User: The target is a tryptophan synthase beta chain-like PALP domain-containing protein.
Target sequence: MTHNTEGFDITSSDALDPTTRFYDWMSYEILNSSPDYCFIPFGTGNLYENILNINKREVSSDHHDPRFQGNVEKLRWCNFIGATTNNPDTEADKLYSPYLPFVHYSEQWIKLYRYAGYCGRESDVALIKESYLDEAMKIASSQGVICEPSGIAGLAVMLQMKGTLPRNKKMLIVNTGKTKMPK
Starting minibinder: MLIEAIIDDDGNTVLIFKQDGLYITTRHDPANDLIEMIVEDEDGNVLSSAEGDDIQELIKEVFR

Here is the predicted structure of the unmutated complex.
Amino acid sequence: MTHNTEGFDITSSDALDPTTRFYDWMSYEILNSSPDYCFIPFGTGNLYENILNINKREVSSDHHDPRFQGNVEKLRWCNFIGATTNNPDTEADKLYSPYLPFVHYSEQWIKLYRYAGYCGRESDVALIKESYLDEAMKIASSQGVICEPSGIAGLAVMLQMKGTLPRNKKMLIVNTGKTKMPK
Amino acid sequence: MLIEAIIDDDGNTVLIFKQDGLYITTRHDPANDLIEMIVEDEDGNVLSSAEGDDIQELIKEVFR
Repeated sequence: MTHNTEGFDITSSDALDPTTRFYDWMSYEILNSSPDYCFIPFGTGNLYENILNINKREVSSDHHDPRFQGNVEKLRWCNFIGATTNNPDTEADKLYSPYLPFVHYSEQWIKLYRYAGYCGRESDVALIKESYLDEAMKIASSQGVICEPSGIAGLAVMLQMKGTLPRNKKMLIVNTGKTKMPK
Repeated sequence: MLIEAIIDDDGNTVLIFKQDGLYITTRHDPANDLIEMIVEDEDGNVLSSAEGDDIQELIKEVFR
């Protein structure tokens, strides 16, 4: 199944793709945390889109999914930052795509979501810098998190934005590597 | 997996990891070449702490 042409599903991508049920579980874990910022690795954008589509549904609905246990008022203010790259030589190789429509289509779609109040006004897709990716890997691996560079790109972007991010706000970094955090 | 982060009043990055029922918090202060690490239980009791410039040595120290 090709996710590239279905990355911006309008109605049914989640129902047709078994991977989407896993993304729904993760999306509700994120939304239930009520973060001020959420940083997500962005290759094709499938996870990013899944999170925002669920955020939109819960913001817009009078009847919430039983998995949602968060604060609806906070959902419209949460800033979702996708971490991507246009560098073909990146260590985050799973995030690189020469296929322009992923990034371009997402930018237009995210703008509409911001205007409609389905997410925070700073929601966007940002480019990683390799030096910050190296720093993020060092930090994560030292904590016993087995990860790959593509999976920890959200931490890299958070570190890049550190000087402009607000202080004392809840930041949530999504690690999509092939590892789970040691319990 | 989800990692919680805060930028504190001094502009330093604080990361919070949950591991085996424990909360491991690190504060990264590169201006002073310093990392502070605190291990707490789920009730907020401080079980161990350390500081230094090498996070891999700190993790060994707090779990000795």

Advisor: Every structure and binding effect described here is computed, not measured.

User: What does the first step, E4->Y/G11->Q/Q19->L on the binder, do?

Advisor: E4, in the first strand, rests against target K170. In the second strand, G11's backbone hydrogen-bonds to target K162 and Q19 grazes target Q143. The variant scores far below the start. It has no reliable modelled placement, so no single replacement can be blamed.

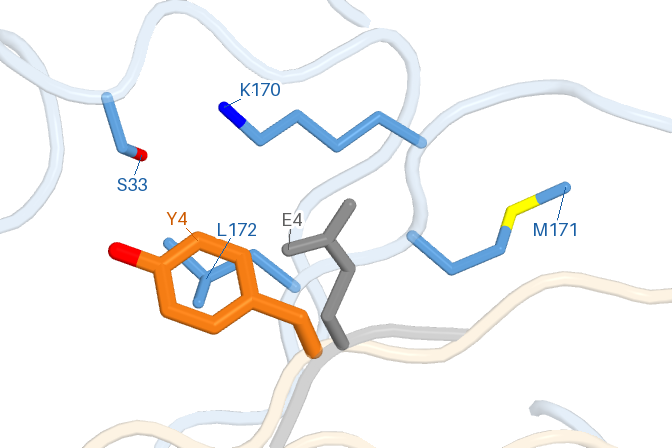
E4->Y near target K170, M171 and L172, with the old side chain gray, the new one orange and target residues blue. Dashes in these pictures mark polar contacts in a single prediction; the text counts only contacts that most of the models share.

User: And E4->F/T13->V?

Advisor: E4 lies against target K170, while second-strand T13 skims target M158, L159 and K162. The pair is predicted to be harmful, so the start remains the working design. F4 reaches target S33, K170 and L172, and V13 meets M158 and K162, but binder I55 leaves target S142. The added contacts do not explain the decline.

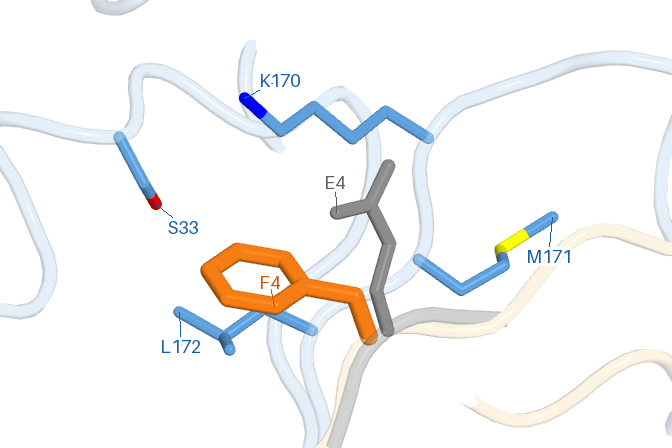
E4->F beside target S33, K170, M171 and L172.

User: What about H28->F, in the third strand?

Advisor: H28 leans on target I139. This replacement is predicted to bind more tightly and enters the working design. F28 keeps that partner, and binder I3 gains side-chain contact with target I173. A nonpolar ring probably suits the isoleucine better than polar histidine does.

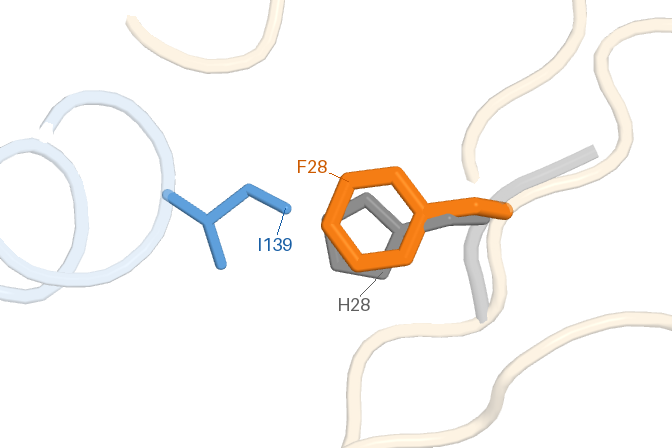
H28->F next to target I139.

User: Does A31->D matter?

Advisor: A31 sits in a loop without lasting target contact. The replacement is predicted to be harmless but is not kept. D31 also stays clear of the target, which may be why its charge matters little.

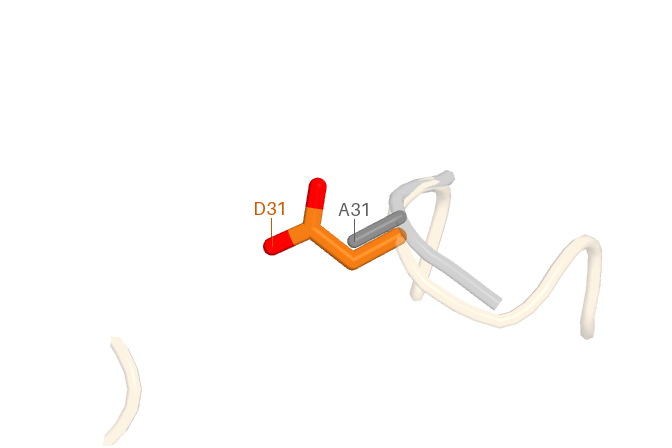
A31->D, with no target residue close enough to draw.

User: How does L15->F fare?

Advisor: L15, in the second strand, touches target L155. The variant scores about level with the working design and is set aside. F15 also reaches target I139 and M158, but binder A5 loses side-chain contact with target M171, so gains and losses may cancel.

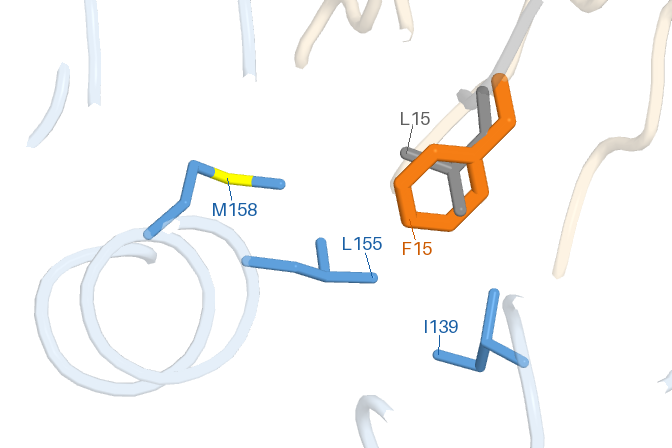
L15->F among target I139, L155 and M158.

User: What happens with A5->F/Q19->R?

Advisor: First-strand A5 nestles against target M158 and M171 and forms a backbone hydrogen bond with M171; Q19 brushes target Q143. The step is predicted to be severely damaging and is dropped. No dependable complex emerges. The ring may be too big for alanine's space, although R19 could also contribute.

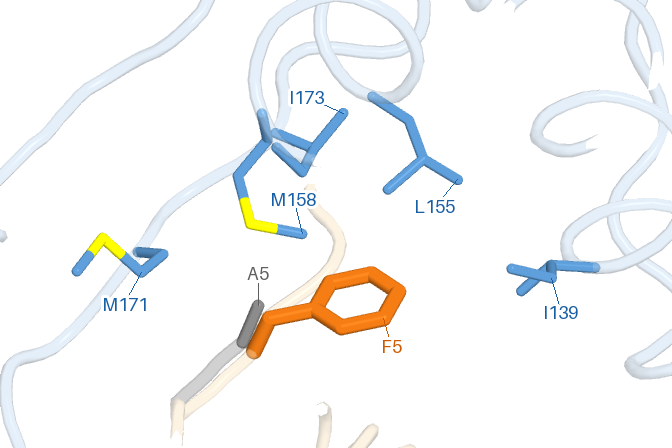
A5->F among target I139, L155, M158, M171 and I173.

User: And L15->F/P30->K/A31->D together?

Advisor: L15 contacts target L155, while loop residues P30 and A31 have no consistent target partner. This combination scores above the working design, and all three carry forward. F15 touches target I139, Q143 and L155, K30 just reaches target K162, and D31 stays away. Binder D8 and T13 gain hydrogen bonds to target R167 and K162, though some packing is lost elsewhere. Since F15 and D31 were each neutral alone, K30 or the combination may be responsible, perhaps by reshaping the loop.

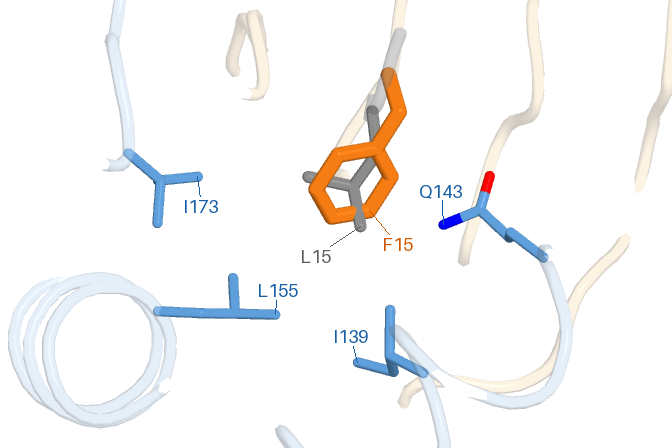
L15->F surrounded by target I139, Q143, L155 and I173.

User: What does F17->I/D33->P do?

Advisor: Second-strand F17 covers target Q143 and V145; D33, in a loop, makes no stable target contact. The variant is predicted to bind more weakly and is not adopted. I17 keeps both partners and P33 gains none, but the backbone hydrogen bonds from binder D8 and G11 to target R167 and K162 disappear. Either the smaller side chain or the rigid proline might shift the fit.

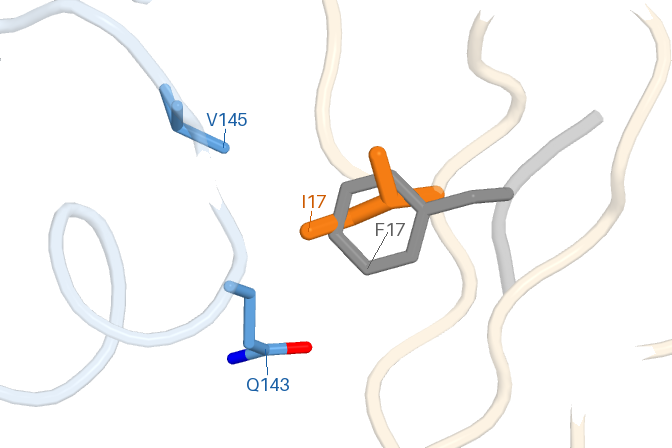
I17 in place of F17 (F17->I), facing target Q143 and V145.

User: How about E4->G/T13->I?

Advisor: E4 rests on target K170, and T13 now hydrogen-bonds to target K162. The pair is predicted to be advantageous and joins the working design. G4 lightly touches target M171 and L172, while I13 lies against M158 and K162. Binder A5 and F15 gain contact with target M158 and I173, respectively. Removing bulk at 4 and extending nonpolar coverage at 13 may seat the strands better, but neither is tested alone.

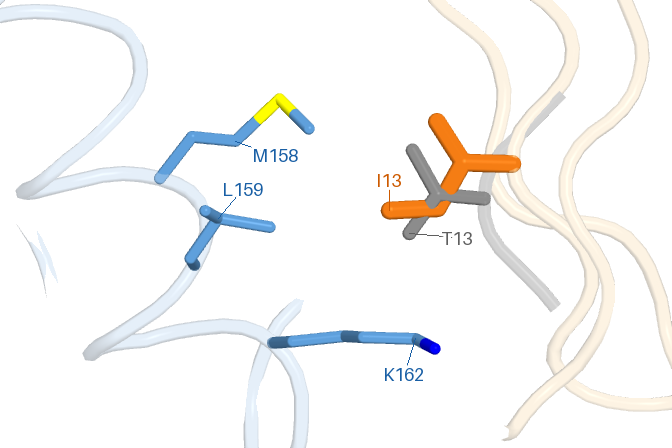
T13->I near target M158, L159 and K162.

User: What if F28->H restores the histidine?

Advisor: F28 presses against target I139 and Q143. The reversal scores far below the working design, so phenylalanine stays. H28 holds no lasting target contact, binder N32 loses target E135 and I139, and F15 loses target I173. As the earlier swap suggested, the nonpolar ring seems to secure this patch.

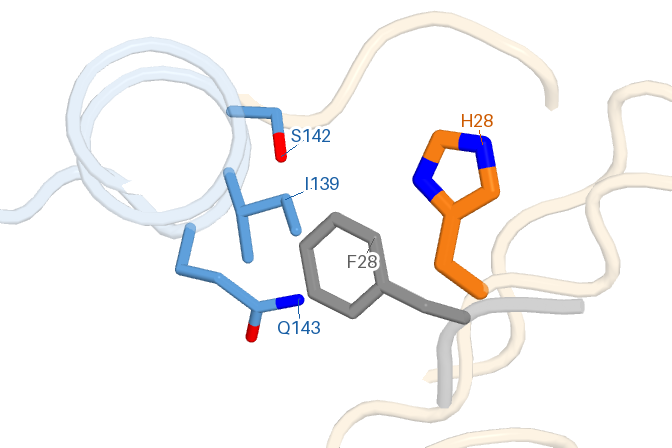
F28->H near target I139, S142 and Q143.

User: And A5->V?

Advisor: A5 touches target M158 and bonds to M171 through the backbone. Valine is predicted to be harmful, and alanine is retained. V5 keeps those interactions and adds packing with target M171 and I173, but binder F15 loses I173. The branched side chain probably crowds a snug site.

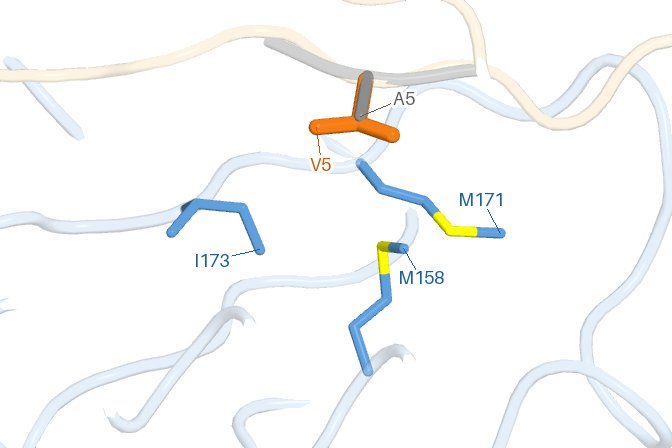
A5->V against target M158, M171 and I173.

User: What comes of F15->H/I59->V?

Advisor: F15 sits among target I139, L155 and I173, and I59, on the binder's helix, meets target Q143. Predicted binding is much weaker, so the working design stands. The variant cannot be placed with confidence. Polar histidine is plausibly a poor match for that greasy pocket, though shortening I59 may also cost something.

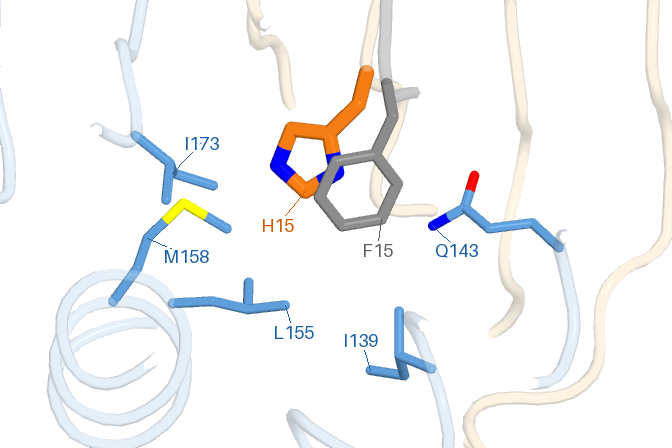
F15->H laid onto the earlier design's pose, with target I139, Q143, L155, M158 and I173.

User: How does I6->T/D9->Q/I13->S do?

Advisor: First-strand I6 lies against target N168, loop residue D9 hydrogen-bonds to it, and I13 covers target M158 and K162. The step is predicted to be very damaging and is discarded. T6 hydrogen-bonds to target K169's backbone, Q9 to N168 and S13 to K162, while binder G11 loses its bond to K162. The new polar contacts probably cannot repay the lost isoleucine packing.

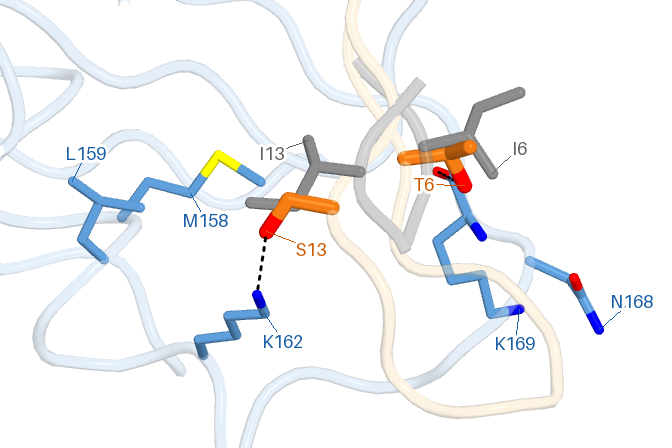
I13->S and I6->T with target M158, L159, K162, N168 and K169.

User: What about M1->N/K30->H?

Advisor: M1 begins the first strand with a backbone hydrogen bond to target N175, and K30 grazes target K162. This pair scores far below the working design and is left out. N1 keeps that bond and adds another to N175, and H30 still skims K162. However, binder G11, I13 and F15 lose target K162, M158 and I173, respectively. The local contacts do not explain this shift.

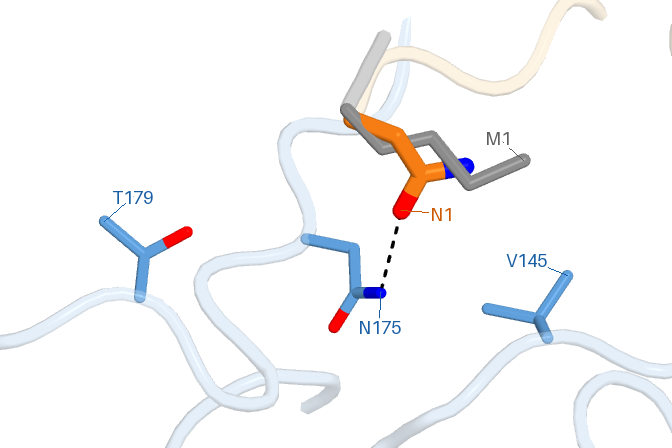
M1->N beside target V145, N175 and T179.

User: And L2->K/I3->K/D9->Y?

Advisor: In the first strand, L2 nestles among target E29, I30, L172 and V174, and I3's backbone bonds to target I173. D9 hydrogen-bonds to target N168. The variant is predicted to bind far more weakly and is not kept. No trustworthy arrangement is found. Lysines on this largely nonpolar surface may disrupt strand pairing, although Y9 could share the blame.

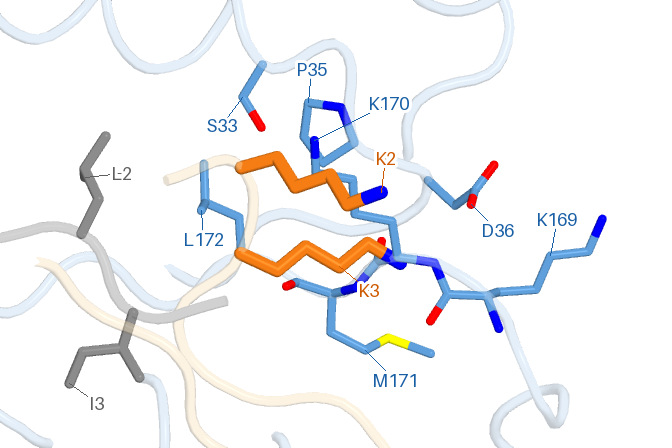
I3->K and L2->K laid onto the earlier design's pose, near target residues including K170, M171 and L172.

User: Which design comes out best, and what does this target want?

Advisor: The best carries E4->G/T13->I/L15->F/H28->F/P30->K/A31->D. It scores far above the start, with a confidently predicted interface.
Final sequence: MLIGAIIDDDGNIVFIFKQDGLYITTRFDKDNDLIEMIVEDEDGNVLSSAEGDDIQELIKEVFR

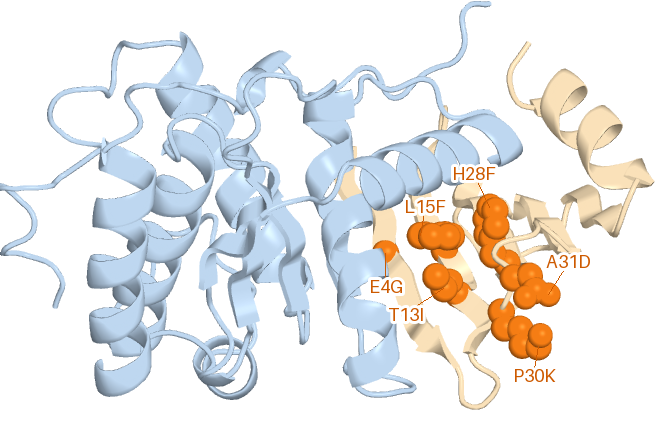
The final complex, with the target pale blue, the binder pale orange and side chains that differ from the start as orange spheres.

The predictions favor a first strand that pairs with the target's, with binder M1, I3, A5 and I7 making backbone hydrogen bonds to target N175, I173, M171 and N168. They favor nonpolar side chains at binder 2, 3, 6 and 7 and small ones at 4 and 5, though among these only position 5 is tested alone.

Against the target's helices, the clearest preference is binder F28 over histidine beside target I139. Binder F15 fills the pocket formed by target I139, L155 and I173, although leucine did about as well when compared directly. Binder I13 covers target M158 and K162, and F17 covers V145. Around these, binder D9, G11, T26 and N32 hydrogen-bond to target N168, K162, Q143 and E135, respectively.

The predictions argue against enlarging binder A5 and, less certainly, against rings at 4 or polar and charged replacements in the nonpolar patches. Extra contacts alone are a poor guide, since several variants gain them and still score lower.